# Reshaping a nanobody against glutathione-specific gamma-glutamylcyclotransferase

The target was glutathione-specific gamma-glutamylcyclotransferase from Rhodobacterales.

Target sequence: MTAWFFGYGSLVNRATHSYPQAQRARLHNWRRVWVRTAMREVVFLSIHPAPDHEIDGLIAAVPNANWTALDARETGYDRVKVTNDVENDVDASHIAAYRVTPEMQREAGKHFILLSYLDTVAQGFREEFGPAGVEAFFATTDGWDAPVFDDRGSPRYPRACDTTHAENVQVDRLLAQVQ

Starting nanobody sequence: QVQLVESGGALVQPGGSLRLSCAASGFTVSSAYMRWYRQAPGKEREWVAAIFSITGDTTYEDSVKGRFTISRDDARNTVYLQMNSLKPEDTAVYYCAASLYLGGDDALGGDGNEHWGQGTQVTVSS

Structure prediction before any mutation:
Amino acid sequence: MTAWFFGYGSLVNRATHSYPQAQRARLHNWRRVWVRTAMREVVFLSIHPAPDHEIDGLIAAVPNANWTALDARETGYDRVKVTNDVENDVDASHIAAYRVTPEMQREAGKHFILLSYLDTVAQGFREEFGPAGVEAFFATTDGWDAPVFDDRGSPRYPRACDTTHAENVQVDRLLAQVQ
Amino acid sequence: QVQLVESGGALVQPGGSLRLSCAASGFTVSSAYMRWYRQAPGKEREWVAAIFSITGDTTYEDSVKGRFTISRDDARNTVYLQMNSLKPEDTAVYYCAASLYLGGDDALGGDGNEHWGQGTQVTVSS
């Protein structure tokens, strides 16, 4: 059995991991959403059901179906089976995505989007799908009412990647449109 | 090493007040996302209150809002939970929790620095 994950956030950025056979894919009937939890003061990027909508992302193989390292990376998420919703070119018997469960979510709070995390996610989409892919990321993500904490001077996201000026300008422009 | 030690749990009458303390060592409380949780017998552990590291803002679970106050004393490296108008349903073991990892949502996992105390018992009964 070959197991695969579907990444829709930082897992789209290949600089953040080394999972093999990574390639572009599309998840149907879901949208990305920023969610609040009691676990962290930042919002989590997650997905929620959205019939007849779709999001771009990345699939990659999970060698020997050994999810241990990825489950540790995705602490606070549950693995959900999305095999039948993923448009892809692989013959996968099992595809999973990580989703914050509704029981962990909070409706209110002063949680914030961490800018170094958003930069890293956006860089992944730009690399995989071009500048238009970053526009689609913003357009297919809900929950932009959370304030942004600008930590670019001292990134607090541990997987933060160095970004170019052009990357930062694009993120700043798109962020201004949704805030 | 990182350590959290709760104290101040007691038996109190309904309508009473109690202040819990969470003494921290190995890190500075003002640099961490500090929270209180509680676990009643036979129930799952539930979040009660939090204080944000960067802004100092506080948030509360609906059932305790207006009755409980989280605060921190940076000089003593201690977080408090002031509990007023206590009810029998507030009976639980109360846990202090710290998250040292300010920059990560768990979309990346791995380096989650969740630290928990051993808990302090609060009992509200007549």

All structures and outcomes here were computed, and none was measured experimentally.

## Round 1

The first replacements were R to I at position 35, in CDR1, and Y to L at position 101, in CDR3. R35 had hydrogen-bonded to the backbone of target M39, and Y101 had rested on target P158.

The predicted hold on the target was neither firmer nor looser, so the starting design stayed. I35 only grazed the target, while L101 met target V42, L114 and R156. New packing may have offset the lost bond.

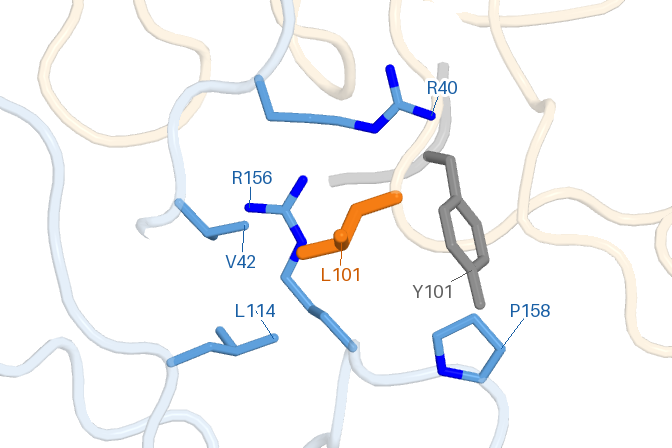
Y to L at position 101, with the old side chain gray, the new one orange, and target R40, V42, L114, R156 and P158 blue. Dashes in these pictures mark polar contacts in a single prediction; a bond that most other predictions lack is treated as absent in the text.

## Round 2

Next came R to Q at position 35 and G to P at position 104. R35 had its bond to target M39, while G104, in CDR3, had merely brushed target V42 and Y157.

Predicted affinity was higher, and both replacements were kept. Q35 made little contact, but P104 packed against target V42, F44, Y117 and Y157, and binder D105 gained a salt bridge to target R73. Proline plausibly covered this hydrophobic patch and stiffened the loop, though its effect was not isolated.

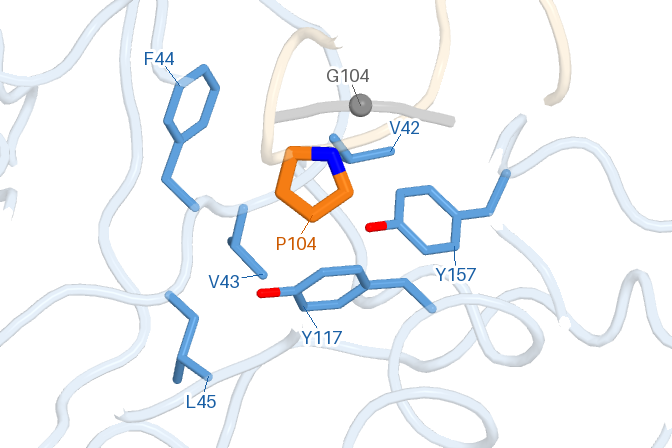
G to P at position 104 near target V42, F44, Y117 and Y157, with the old binder laid onto the new pose.

## Round 3

This round paired Y to W at position 101 with P to G at position 104. Y101 had touched target P158, and P104 the hydrophobic patch.

Binding was expected to diminish, and neither replacement was kept. W101 reached target V42, R156 and P158, but G104 left the patch, and the bridge to target R73 disappeared. A larger ring at 101 apparently could not compensate.

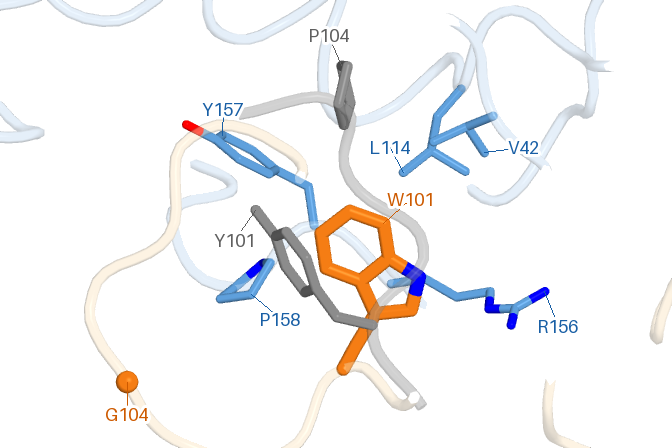
P to G at position 104 and Y to W at position 101 near target V42, R156 and P158, with the old binder superposed.

## Round 4

Within CDR3, the replacements were G to F at position 103 and E to D at position 114. G103 had skimmed target R40, V42 and Y157, and E114 had formed a salt bridge with target R40.

The pair made the modelled binder stickier, and this became the best design so far. F103 lay against target V42, L114, Y117, Y157 and P158, binder P104 shifted toward target T75, and D114 preserved the bridge. Burying an aromatic ring seemed the likelier explanation, although the shorter acid may have contributed.

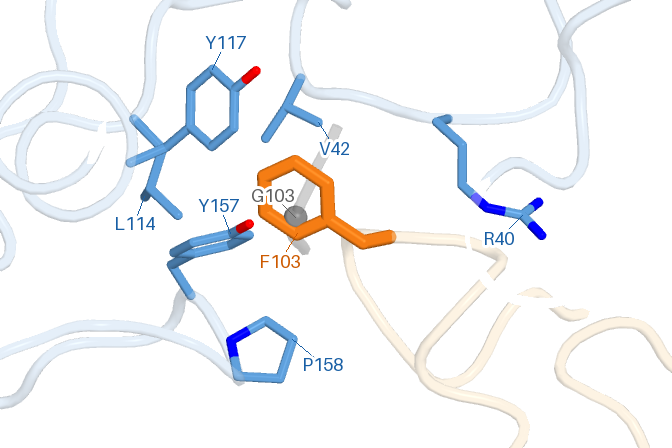
G to F at position 103 among target V42, L114, Y117, Y157 and P158.

## Round 5

Y to K at position 33 came with D to Y at position 114. Y33, in CDR1, had covered target M39, R40 and E41 and bonded to the A38 backbone. Binder D114 had paired with target R40.

The predicted interaction was far weaker, and the variant was dropped. It could not be placed reliably, so any reason was conjecture, but adding a positive charge and removing a negative one near target R40 could both have hurt.

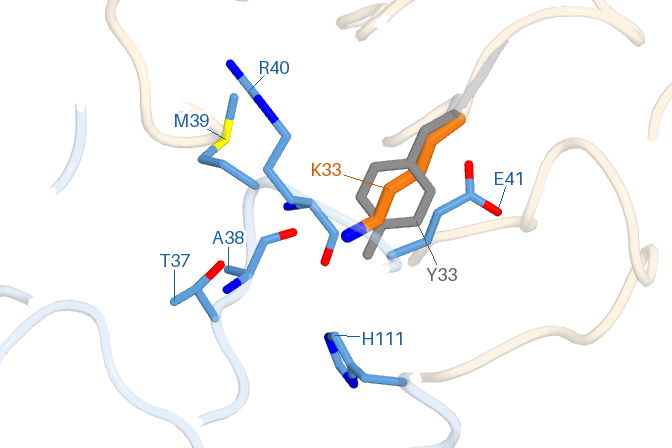
Y to K at position 33 near target M39, R40 and E41, with the variant laid onto the earlier pose.

## Round 6

The replacements were D to Q at position 57, in CDR2, and L to Y at position 102, in CDR3. D57 had leaned on target K110, and L102 had sat among target E41, V42, L114 and R156.

Against the best design so far, the computed hold was much looser, and both were discarded. Q57 bonded to the backbone of target K110 and Y102 to target E41, but the binder shifted and its Y33 and F52 lost some contacts. Accommodating tyrosine may have cost more than the new bonds returned.

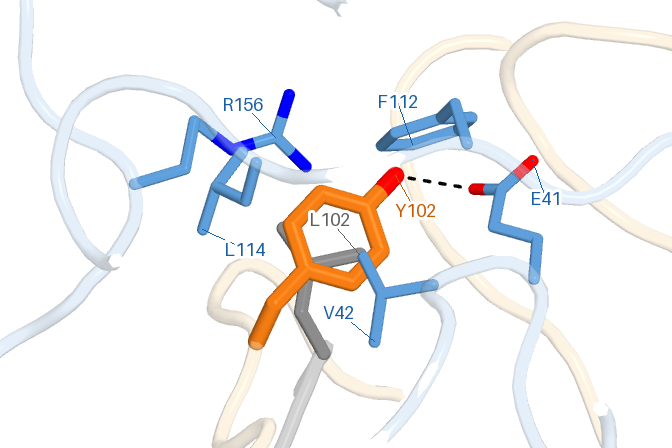
L to Y at position 102 beside target E41, V42, F112, L114 and R156.

## Round 7

Here S to K at position 53 accompanied D to E at position 114. S53, in CDR2, had hydrogen-bonded to target E41 through both backbone and side chain, and D114 had bridged to target R40.

Predicted affinity was about the same, and the best design so far stood. K53 retained the backbone bond and E114 the bridge, suggesting that the serine hydroxyl was dispensable and that either acid could serve.

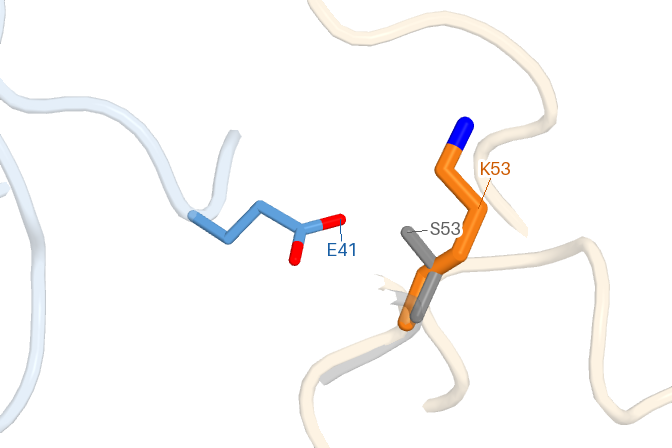
S to K at position 53 beside target E41.

## Round 8

This round combined Y to P at position 101 with P to F at position 104. Y101 by now only grazed target R40, while P104 lay against target R40, F44 and T75.

Binding was expected to be greatly diminished, and the pair was set aside. F104 found target V42, Y117 and Y157, but the pose moved and binder F103 lost target V42. Proline at 101 may have distorted the loop, though this round alone could not apportion blame.

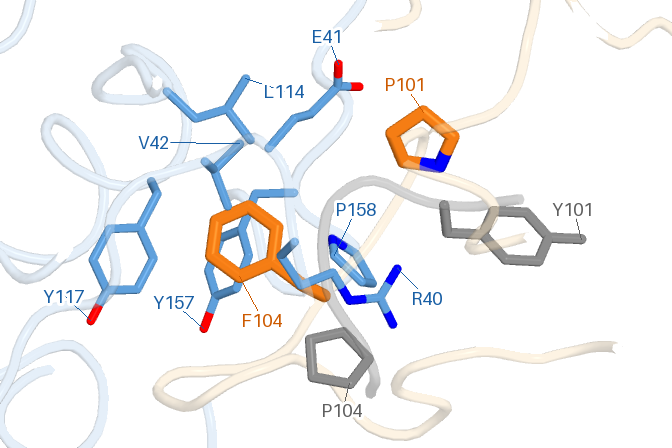
P to F at position 104 and Y to P at position 101 near target R40, V42, Y117 and Y157, with the old binder superposed.

## Round 9

Y to R at position 33 was tried with D to K at position 105. Y33 had covered the target loop around R40, and D105, in CDR3, had touched target R73 and formed a salt bridge with R159.

The binder was predicted to be far less sticky, and neither replacement survived. No dependable pose emerged, but repulsion from the target's arginines was a reasonable suspicion.

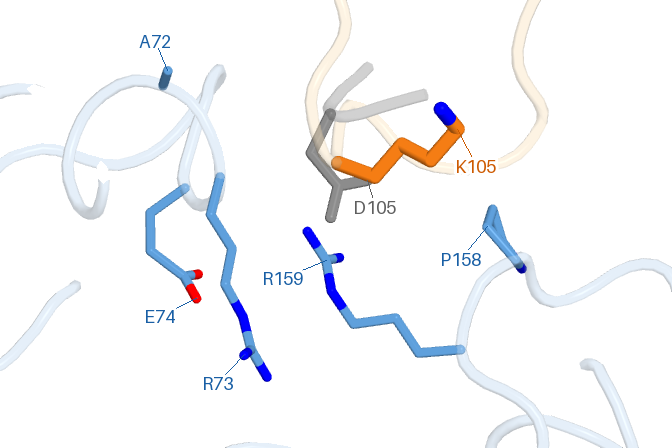
D to K at position 105 near target R73 and R159.

## Round 10

In CDR2, S to G at position 53 joined D to L at position 57. S53 had bonded to target E41, and D57 had contacted target K110.

The computed interaction was much weaker, and both were rejected. The binder's placement was too uncertain to read contacts. Glycine might have loosened the loop, or leucine removed a useful attraction to the lysine.

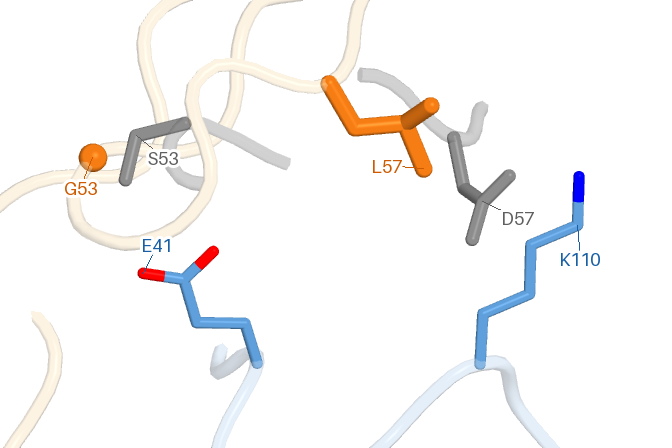
S to G at position 53 and D to L at position 57 with target E41 and K110.

## Round 11

Next were Y to H at position 33 and L to R at position 102. Y33 had spanned target A38 to E41, and L102 had contacted target E41, V42, L114 and R156.

The modelled hold was far looser, and the variant was dropped. In a shifted pose, H33 hydrogen-bonded to target M39 and R40, while R102 scarcely reached target R156. The polar bonds probably could not repay the lost packing, and an arginine beside another may have been unwelcome.

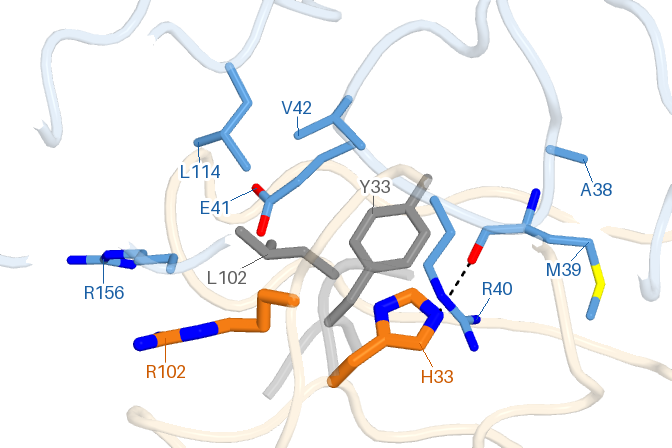
Y to H at position 33 and L to R at position 102 near target M39, R40, V42 and R156.

## Round 12

The replacements were D to R at position 57 and T to N at position 58. Both CDR2 residues had touched target K110, T58 only faintly.

Predicted affinity was much lower, and neither was retained. There was no trustworthy pose, though an arginine facing that lysine could have been repelled. Every variant lacking D57 had fared badly, always alongside another replacement.

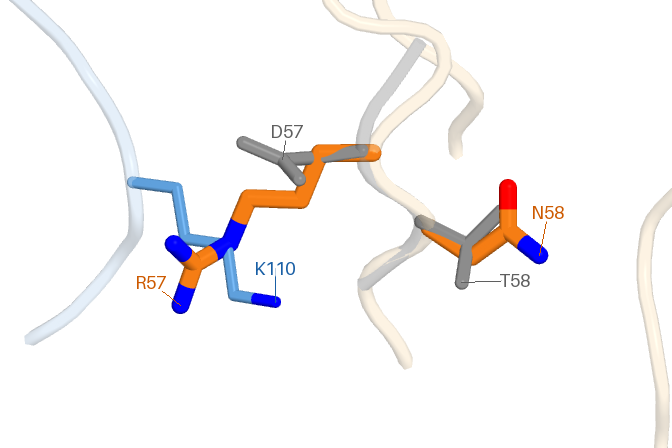
D to R at position 57 and T to N at position 58 near target K110, with the variant laid onto the earlier pose.

## Round 13

F to L at position 52 was paired with S to R at position 99. F52, in CDR2, had packed against target E41, K110 and H111, and S99, in CDR3, had hydrogen-bonded to target R40.

Expected binding fell sharply, and the best design so far was unchanged. The complex was too uncertain to show why. Losing the ring and crowding target R40 with another arginine were both plausible causes.

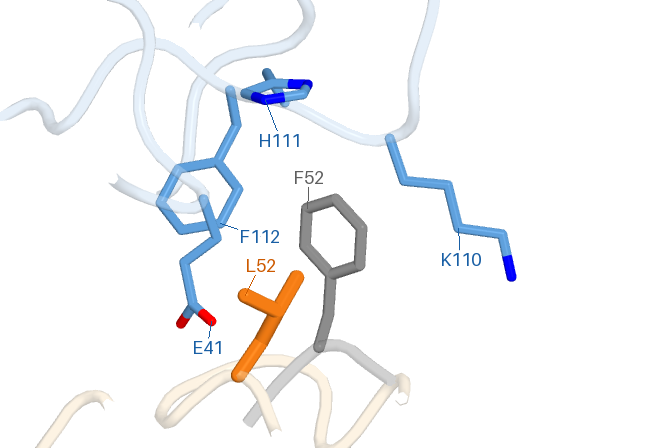
F to L at position 52 beside target E41, K110, H111 and F112.

## Round 14

This round made I to R at position 54 and F to L at position 103. I54, in CDR2, had touched target F112 and F149 and bonded through its backbone to E41. Binder F103 had filled the patch around target Y117 and Y157.

The modelled binder was less sticky, so both were discarded. The pose shifted, with R54 retaining only target F149 and L103 only target P158. Reduced hydrophobic burial at either site could explain the loss.

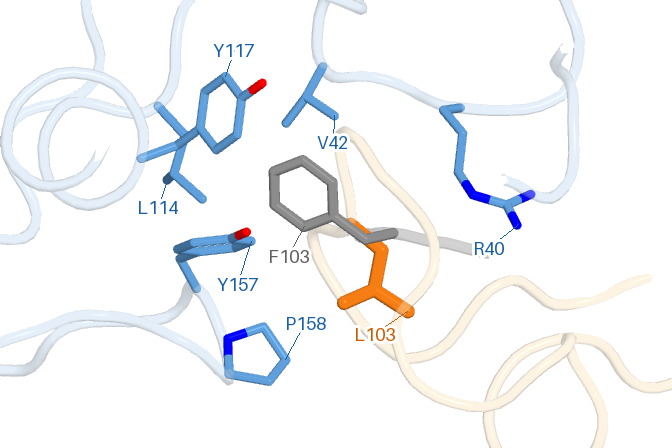
F to L at position 103 among target V42, L114, Y117, Y157 and P158.

## Round 15

S to Y at position 99 came with D to W at position 105. S99 had bonded to target R40, and D105 had lain against target R73 and R159.

The predicted interaction was weaker, and neither was kept. Y99 packed against target M39 and R40, and W105 turned to target V42 and F44. The added bulk seemingly did not make up for the serine's hydrogen bond and the salt bridge to target R159.

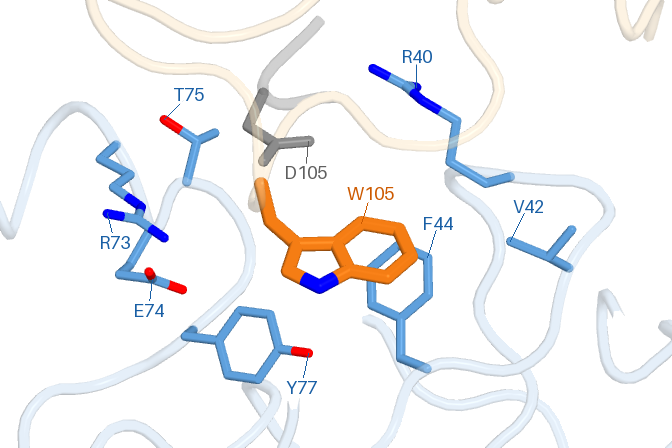
D to W at position 105 near target V42, F44 and R73.

## Round 16

The replacements were Q to R at position 35 and P to F at position 104. Q35 had lightly touched target A38 and M39, and P104 had rested on target R40, F44 and T75.

The computed hold was firmer, and both were carried forward. F104 kept the proline's contacts and added target M39 and G76. R35 bonded to the backbone of target M39, despite the like charge of R40 nearby. Either could have helped, and the result pointed to proline at 101 as the likelier problem in round 8.

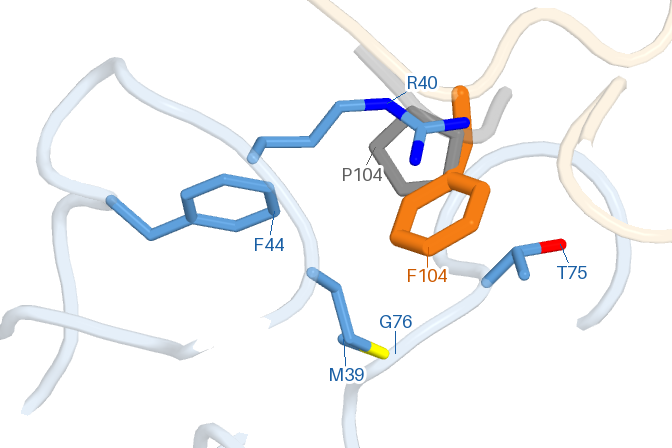
P to F at position 104 among target M39, R40, F44, T75 and G76.

## Round 17

In CDR1, Y to F at position 33 accompanied R to Q at position 35. Y33 had covered target M39, R40 and E41, and R35 had bonded to target M39 close to R40.

Predicted affinity was higher, making this the best design so far. F33 preserved the packing, Q35 hydrogen-bonded to target R106 and the A38 backbone, and the binder's framework Y37 also bonded to target R106. Relief of charge repulsion may have helped, and the hydroxyl at 33 appeared unnecessary.

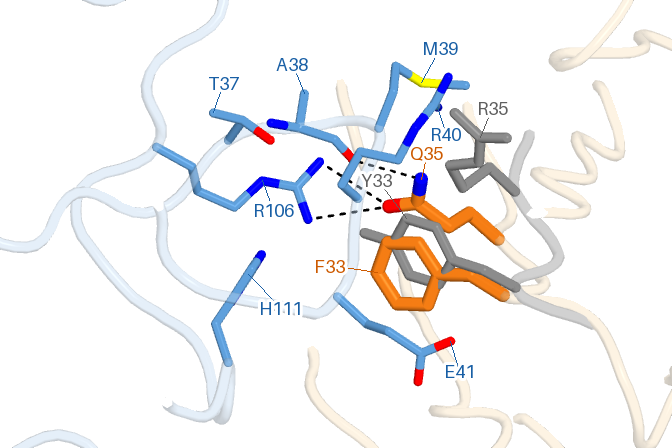
Y to F at position 33 and R to Q at position 35 near target A38, M39, R40, E41 and R106.

## Round 18

F to Y at position 33 was combined with F to G at position 104. F33 had covered target M39 to E41, and F104 had contacted target T37, R40, F44, T75, G76 and M104.

Binding was expected to be greatly diminished, and both were rejected. Y33 packed as before, but G104 hardly reached the target, and binder F103 lost target F44. Since tyrosine had served at 33 earlier, the missing ring at 104 was the likelier cause.

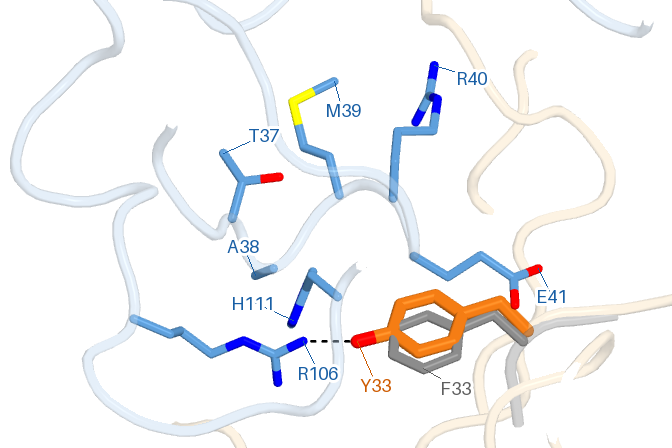
F to Y at position 33 beside target M39, R40 and E41.

## What this target wants

The best design overall came from round 17. It carried F33, Q35, F103, F104 and D114 in place of the starting residues, had a confidently modelled interface, and was predicted to bind far better than the start.

Final sequence: QVQLVESGGALVQPGGSLRLSCAASGFTVSSAFMQWYRQAPGKEREWVAAIFSITGDTTYEDSVKGRFTISRDDARNTVYLQMNSLKPEDTAVYYCAASLYLFFDDALGGDGNDHWGQGTQVTVSS

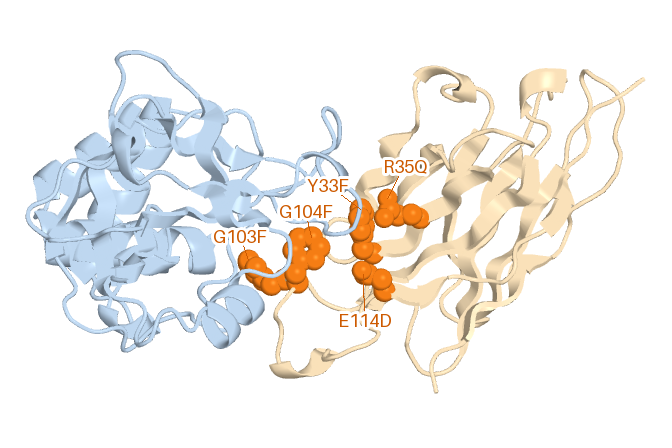
The whole final complex, with the target pale blue, the binder pale orange and side chains that differ from the start as orange spheres.

Because replacements came in pairs, preferences at single positions remained inferences. The predictions favored aromatic rings at binder positions 103 and 104, covering the target's hydrophobic surface around V42, F44, Y117 and Y157, with leucine alongside at 102. Around target R40, they favored a binder with phenylalanine at 33, neutral glutamine at 35, a small hydrogen-bonding residue at 99 and either acid at 114. They also favored keeping binder F52 and I54 for packing, and aspartates at 57 and 105 facing target K110 and R159.

The predictions disfavored glycine at binder positions 103 and 104, proline at 101 and tyrosine at 102. Most consistently, they disfavored variants that put a positive charge at 33, 57, 99, 102 or 105, close to the target's own arginines and lysine.